Interviewer: This site on Regulator of ribonuclease activity B, from Gammaproteobacteria, mixes greasy side chains with several acids and a lysine. How does a 64-residue minibinder cover the hydrophobic surface without stranding those charges away from water?

The target reads: MIDEELQQWFSHTEMLIAELLEDGTNDEVYHTIEHHFASSDFDLLEKAAIAAFKLGLEIEEPEEAELENGDKVFAFDIATEQMLDVNLIKKETQAMFELAKQCGVDYDGWGTYFEE

The starting binder reads: SIETIARFVAMRQEGRLRKEPDLERRRALVEQFVEDFFAEFEPNEATEAAAAAELERLRRYLRR

Predicted starting complex, target first:
């Protein structure tokens, strides 16, 4: 039985791709897929970023945010180039989710930009 | 990019430097950046340039 949280990300992936296609994105070109990673522990986030970099993944600059209660959250994105194919993006999502689990950081889903 | 990773390691050290009042301990924290970064990455033109940029920022904590 797969992880229930991962199944929710698979469902999200199906829904987001369907929405992009309904809105008319060009499914014949690659999209930049940005996978979101976050942690309140910067040391863990740094280790995740280093691990991803050594795997050959494209790492974006980290950002810091302050929650309403004063707690800090740190985040970065891993960018990939991928066709808007449900199965290909689910495979990426699973890999990113497992990386986050291994490193003790949160996977916060993915986003992309509309392509003409 | 390796510049992005250097930024990560430097941000960690900046957080520690902000809390450290002793100059000798601050020097050690700045040196730790170099040790930690090059424990993970082989020295070459790119890694050395990335580390140098971040080290310049960290050295501001040694002025006093």
């Amino acid at each position: 039985m797969i992880d229930e949280e991962l199944q929710q990300w698979f469902s999200h992936t199906e829904m987001l791709i369907a929405e992009l296609l309904e809105d008319g994105t060009n499914d014949e070109v690659y999209h930049t897929i940005e996978h979101h990673f976050a942690s309140s522990d910067f040391d863990l986030l740094e280790k995740a970023a280093i691990a991803a970099f050594k795997l050959g993944l494209e790492i974006e600059e980290p950002e810091e945010a302050e929650l309403e209660n004063g707690d800090k959250v740190f985040a970065f994105d891993i960018a990939t180039e991928q066709m808007l194919d449900v199965n290909l993006i689910k495979k990426e999502t699973q890999a990113m989710f497992e990386l986050a689990k291994q490193c003790g950081v949160d996977y916060d889903g993915w986003g992309t930009y509309f392509e003409e | 990019s390796i510049e992005t990773i250097a930024r990560f390691v430097a941000m960690r050290q900046e957080g520690r430097l902000r809390k450290e009042p002793d100059l000798e301990r601050r020097r050690a924290l700045v040196e730790q950046f170099v040790e930690d970064f090059f424990a993970e990455f082989e020295p070459n033109e790119a890694t050395e340039a990335a580390a140098a940029a971040e080290l310049e920022r960290l050295r501001r904590y040694l002025r006093r």

Designer: The structures here are modelled, and every binding effect is predicted from them rather than measured. On the binder's first helix, F8 sits among target F42, L45, E46, A49, P62 and F76. Binder I2, T4, I5 and M11 pack nearby, while R12 and R16 form salt bridges with target E46 and D43. Binder E40 and F41 add a second patch.

Interviewer: Does the binder mutation F8Y leave binding better or worse?

Designer: Worse, by prediction. Tyrosine adds a hydroxyl to a ring lodged in a largely hydrophobic pocket. The candidate has no reliable placement, so I can only infer that burying this polar group is costly.

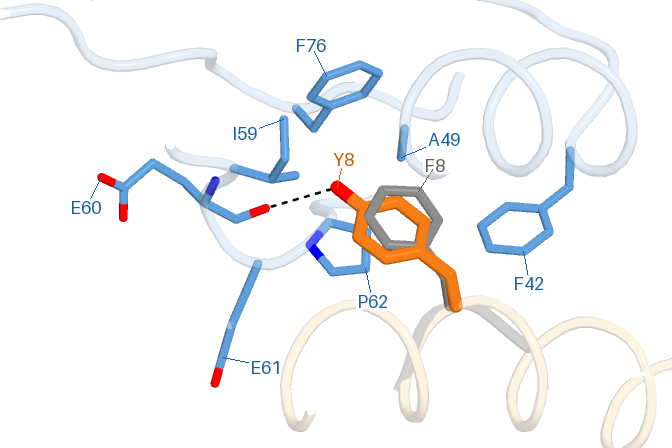
Binder F8Y, with the old side chain gray, the new one orange and target residues, including F42, A49 and F76, blue. Throughout, dashed lines are the polar contacts of just the one model drawn; the text goes by what most predictions agree on, which may be fewer bonds.

Interviewer: After F8Y+M11S, does binding go down?

Designer: Yes, predicted binding drops sharply. Besides adding the hydroxyl, this trades a methionine lying against target F42 and P62 for a small polar serine. That may cost hydrophobic cover, though the new arrangement is uncertain.

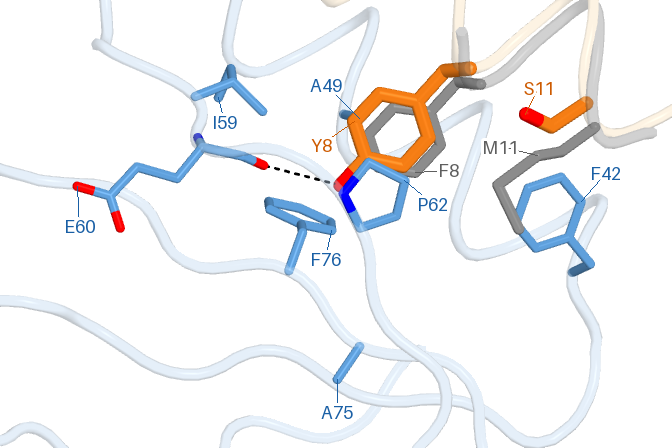
Binder F8Y+M11S near target F42, A49, P62 and F76.

Interviewer: How does E40G look for binding?

Designer: Poor; modelled binding deteriorates. E40, on the binder's second helix, touches target I50 and pairs with K54. No dependable pose emerges, but glycine has no side chain for either job and may also loosen the helix.

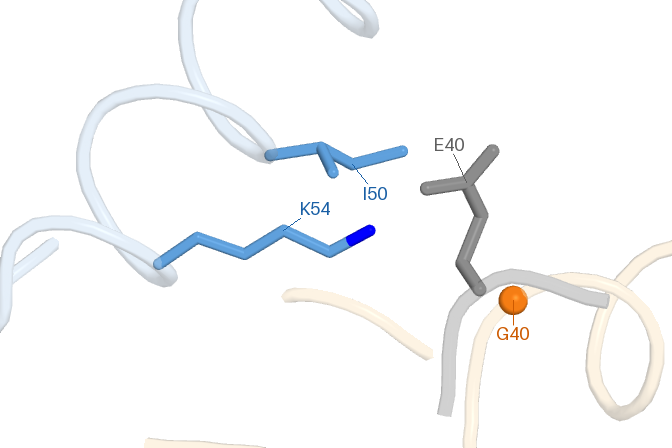
Binder E40G beside target I50 and K54.

Interviewer: Sum up the consequence of S1H+M11F.

Designer: A large predicted decline. Binder S1, at the chain's tip, only grazes target F53, E58 and I59, while M11 meets target F42 and P62. A rigid ring may fit less well than flexible methionine, but the pose is unresolved and either mutation could be responsible.

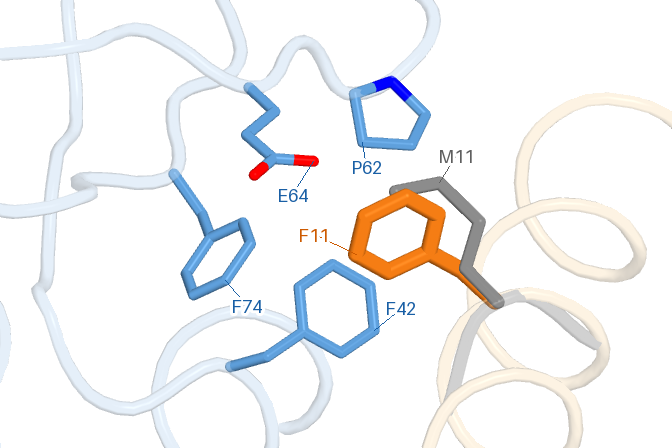
Binder M11F with target F42, P62, E64 and F74.

Interviewer: How is binding affected by I2Q?

Designer: Very negatively, in the prediction. The isoleucine rests against target F53. Glutamine cannot be placed with confidence, but its polar amide is plausibly a poorer partner for that ring.

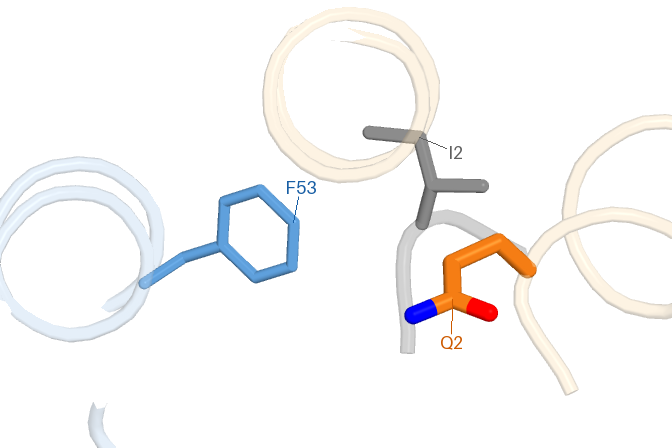
Binder I2Q, overlaid on the earlier design's pose, beside target F53.

Interviewer: Would E42P be worth keeping?

Designer: Yes, predicted binding improves, and this becomes the incumbent. Neither residue at this binder loop position holds a steady target contact, but binder E40 gains packing against target K54. Proline restricts the backbone and may steady the neighbouring patch.

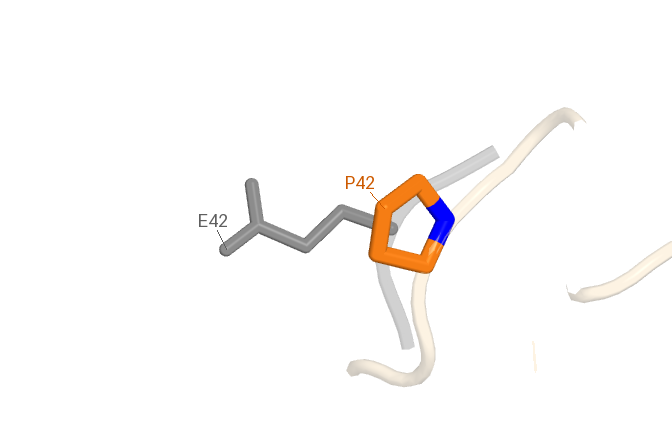
Binder E42P, with no target residue close enough to draw.

Interviewer: Is V9H better or worse than that incumbent?

Designer: Far worse, as computed. This first-helix valine only brushes target E46, so lost contact explains little. The larger histidine may crowd its surroundings, though there is no trustworthy pose to confirm it.

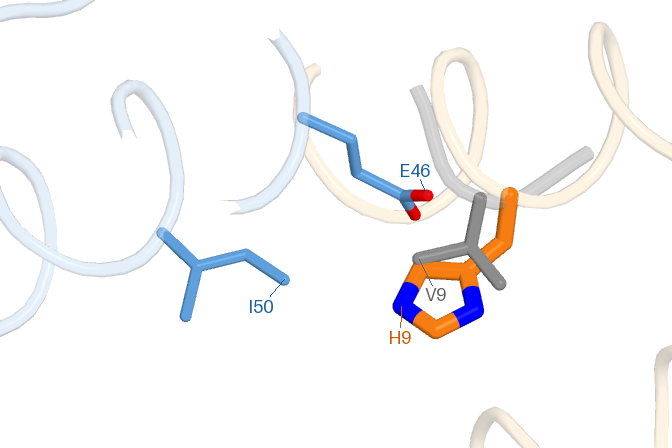
Binder V9H near target E46 and I50.

Interviewer: Does binding fall with I2S+F8I?

Designer: Yes, it is predicted to fall steeply. Binder I2 covers target F53, and F8 fills its pocket, now also reaching target I59. Both replacements are smaller and could leave gaps, but their placement is unclear and I cannot divide the blame.

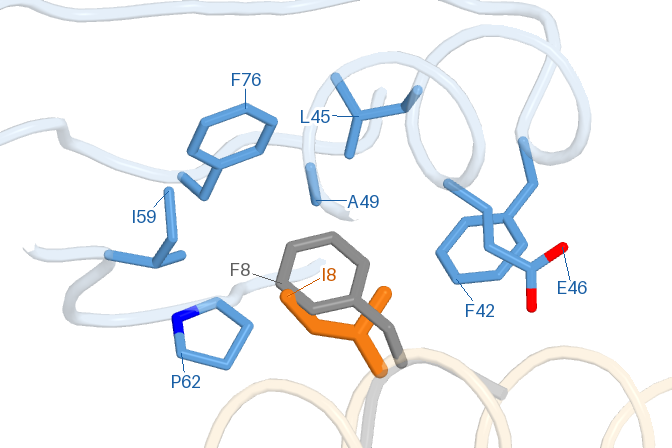
Binder F8I among target F42, L45, A49, I59 and F76.

Interviewer: What is the outlook for F41D?

Designer: Very poor; expected binding deteriorates greatly. In the incumbent, this loop phenylalanine lies across target I50, F53 and K54. The candidate finds no convincing pose. Aspartate could in principle pair with the lysine, but probably cannot replace the ring's broad nonpolar contact.

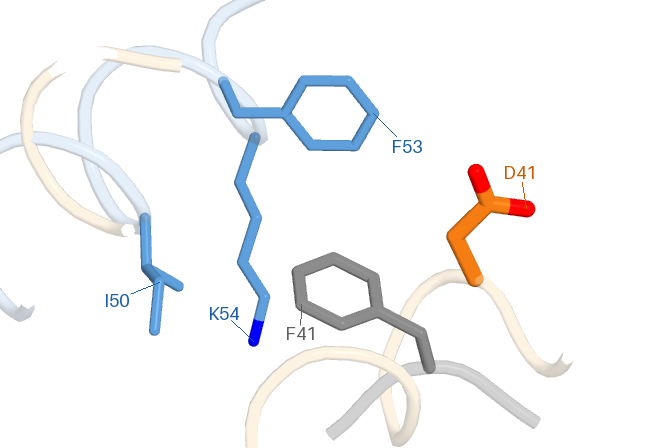
Binder F41D, overlaid on the earlier design's pose, with target I50, F53 and K54.

Interviewer: Briefly, what follows from F8M+E40L?

Designer: A predicted decline. Methionine is greasy but lacks the flat ring that occupies the pocket, and leucine cannot form the salt bridge to target K54. Either loss could matter, and the new contacts are uncertain.

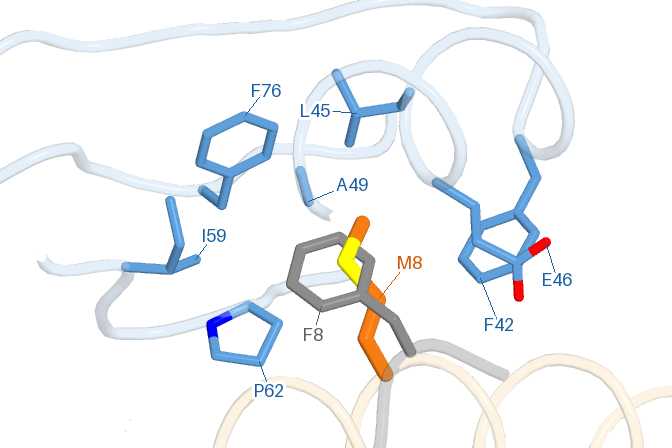
Binder F8M among target F42, L45, A49, P62 and F76.

Interviewer: What does I2T+E40N do to binding?

Designer: It weakens it greatly, by prediction. Threonine offers target F53 less hydrocarbon than isoleucine does, and asparagine removes the charge facing target K54. With two mutations and no settled pose, neither explanation is isolated.

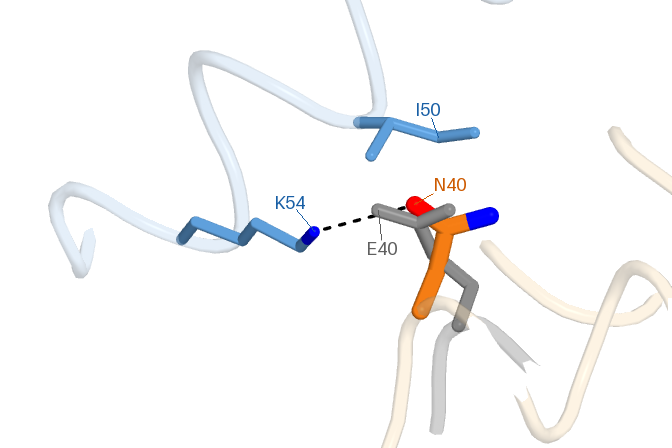
Binder E40N beside target I50 and K54.

Interviewer: Would you adopt I5P+E45P?

Designer: Yes, modelled binding improves, and both join E42P in the incumbent. Binder I5 touches target A49, I50 and F53, whereas P5 keeps F53 and trades the others for I59. Binder position 45, in the third helix, has no stable target contact before or after. Proline is often tolerated near a helix's start and may stiffen it, but neither mutation can take sole credit.

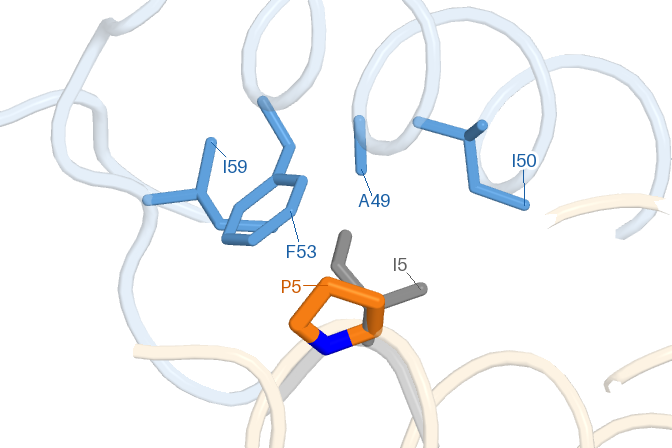
Binder I5P with target A49, I50, F53 and I59.

Interviewer: Does T4I+R7M come out better or worse?

Designer: Much worse, in the prediction. On the binder's first helix, T4 meets target loop residues I59, E60 and E61, and R7 leans on P62. The new geometry is doubtful, but losing a hydroxyl and a positive charge may suit this acidic loop badly.

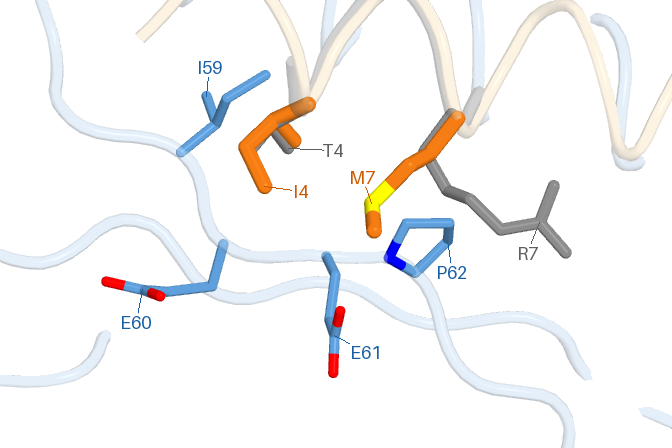
Binder T4I+R7M along target I59, E60, E61 and P62.

Interviewer: Does F8H lower binding?

Designer: Yes, computed binding goes far down. Histidine keeps a ring, but a smaller, more polar one. Although its position is unresolved, I infer that the pocket around target F42, L45 and F76 needs hydrophobic bulk as well as flatness.

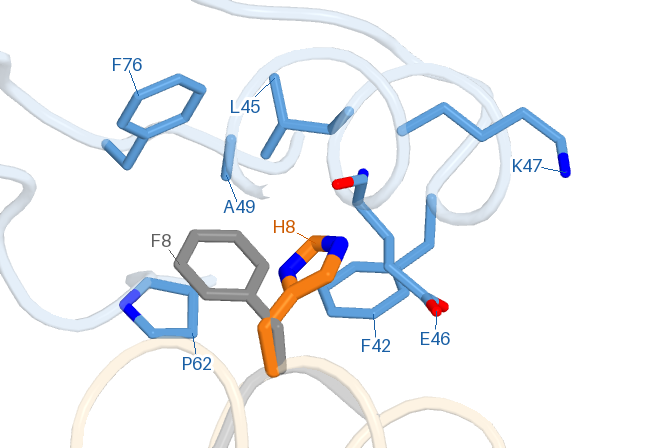
Binder F8H, overlaid on the earlier design's pose, near target F42, L45, A49 and F76.

Interviewer: How does V9H look on the present incumbent?

Designer: Very poor again; predicted binding drops heavily. The valine just skims target E46 and I50, and histidine again yields no credible pose. The same result in two backgrounds suggests limited room for bulk or polarity.

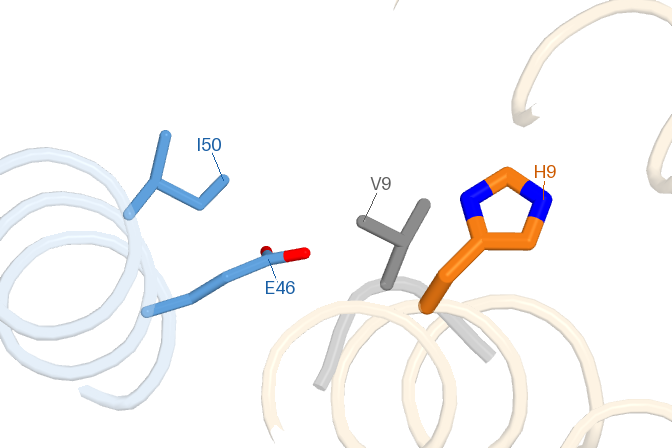
Binder V9H beside target E46 and I50.

Interviewer: Give me a short verdict on T47S.

Designer: Predicted improvement, so it is carried forward. This removes a methyl group in the binder's third helix. Neither residue steadily touches the target, so the contacts do not explain the gain.

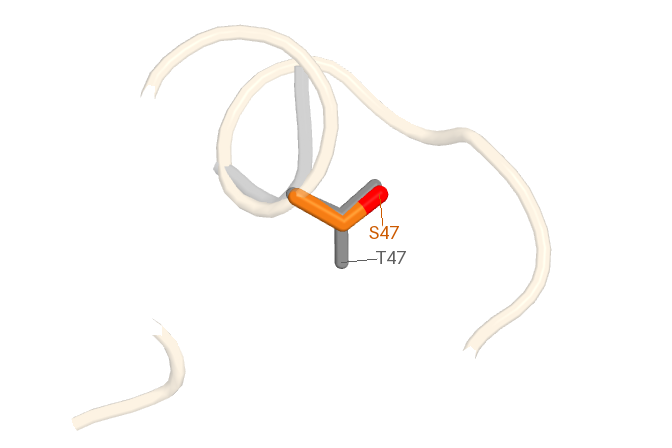
Binder T47S, with no target residue near enough to show.

Interviewer: How does binding respond to Q13M?

Designer: Positively, as modelled, and it enters the incumbent. Although on the binder's first helix, neither side chain makes lasting target contact. Methionine may favor the helix or the binder's own packing, but that is conjecture.

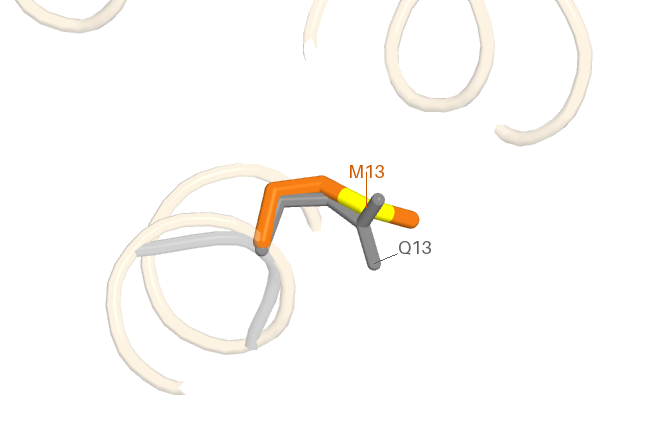
Binder Q13M, with no target residue within drawing range.

Interviewer: Is A10G+R18E worth keeping for binding?

Designer: Not especially; predicted binding barely changes, and the incumbent stays. Neither first-helix position engages the target consistently, before or after, which may be why even a charge reversal is tolerated.

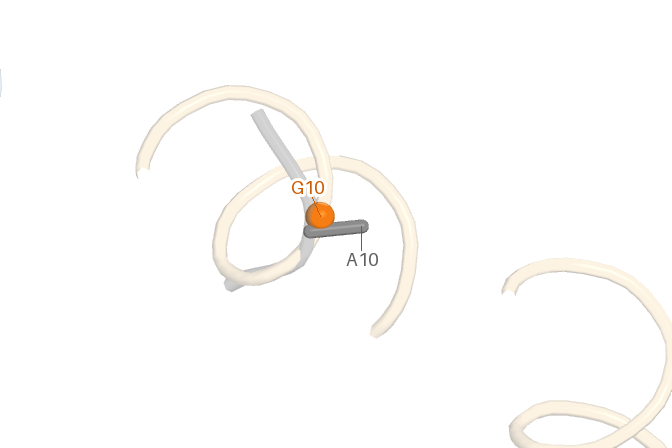
Binder A10G, with no target residue close enough to appear.

Interviewer: Does I2K leave binding better or worse?

Designer: Worse, by prediction. Lysine still lies against target F53, presumably through its hydrocarbon stem, but binder F8 loses contact with target L45. Together with the other mutations here, this suggests that a fully nonpolar side chain seats the helix better.

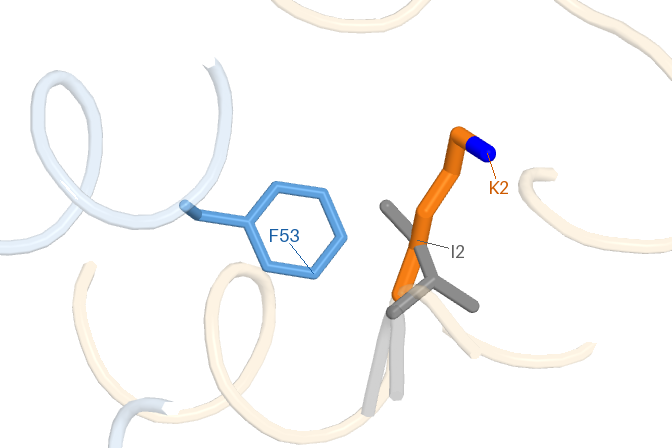
Binder I2K beside target F53.

Interviewer: Which design is best overall?

Designer: The one carrying I5P+Q13M+E42P+E45P+T47S. It is predicted to bind far better than the start, with a confidently modelled interface.

Its sequence is: SIETPARFVAMRMEGRLRKEPDLERRRALVEQFVEDFFAEFPPNPASEAAAAAELERLRRYLRR

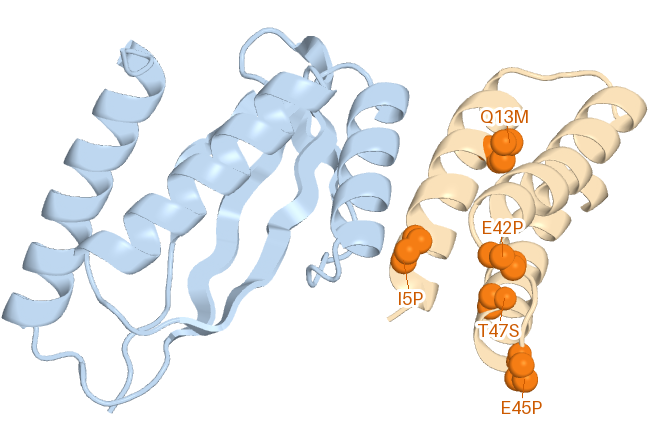
The whole final complex, with the target pale blue, the binder pale orange and side chains that differ from the start as orange spheres.

Interviewer: What does this target want from a binder?

Designer: The predictions favor a hydrophobic centre with matched charges around it. Phenylalanine at binder position 8 suits the pocket lined by target F42, L45, A49 and F76. Binder I2, P5 and F41 cover target F53, and binder M11 lies over target F42, P62 and F74. Around them, binder R12, R16 and E40 pair with target E46, D43 and K54 respectively, though no candidate varies those two arginines. Binder T4 and R7 give the acidic loop polar neighbours.

The predictions also favor changes away from direct contact: proline at binder position 42, methionine at 13 and serine at 47, with proline at 45 supported only alongside P5. They argue against polar rings at binder position 8, polar or charged replacements for I2 and F41, histidine at 9, and giving up the acid at 40.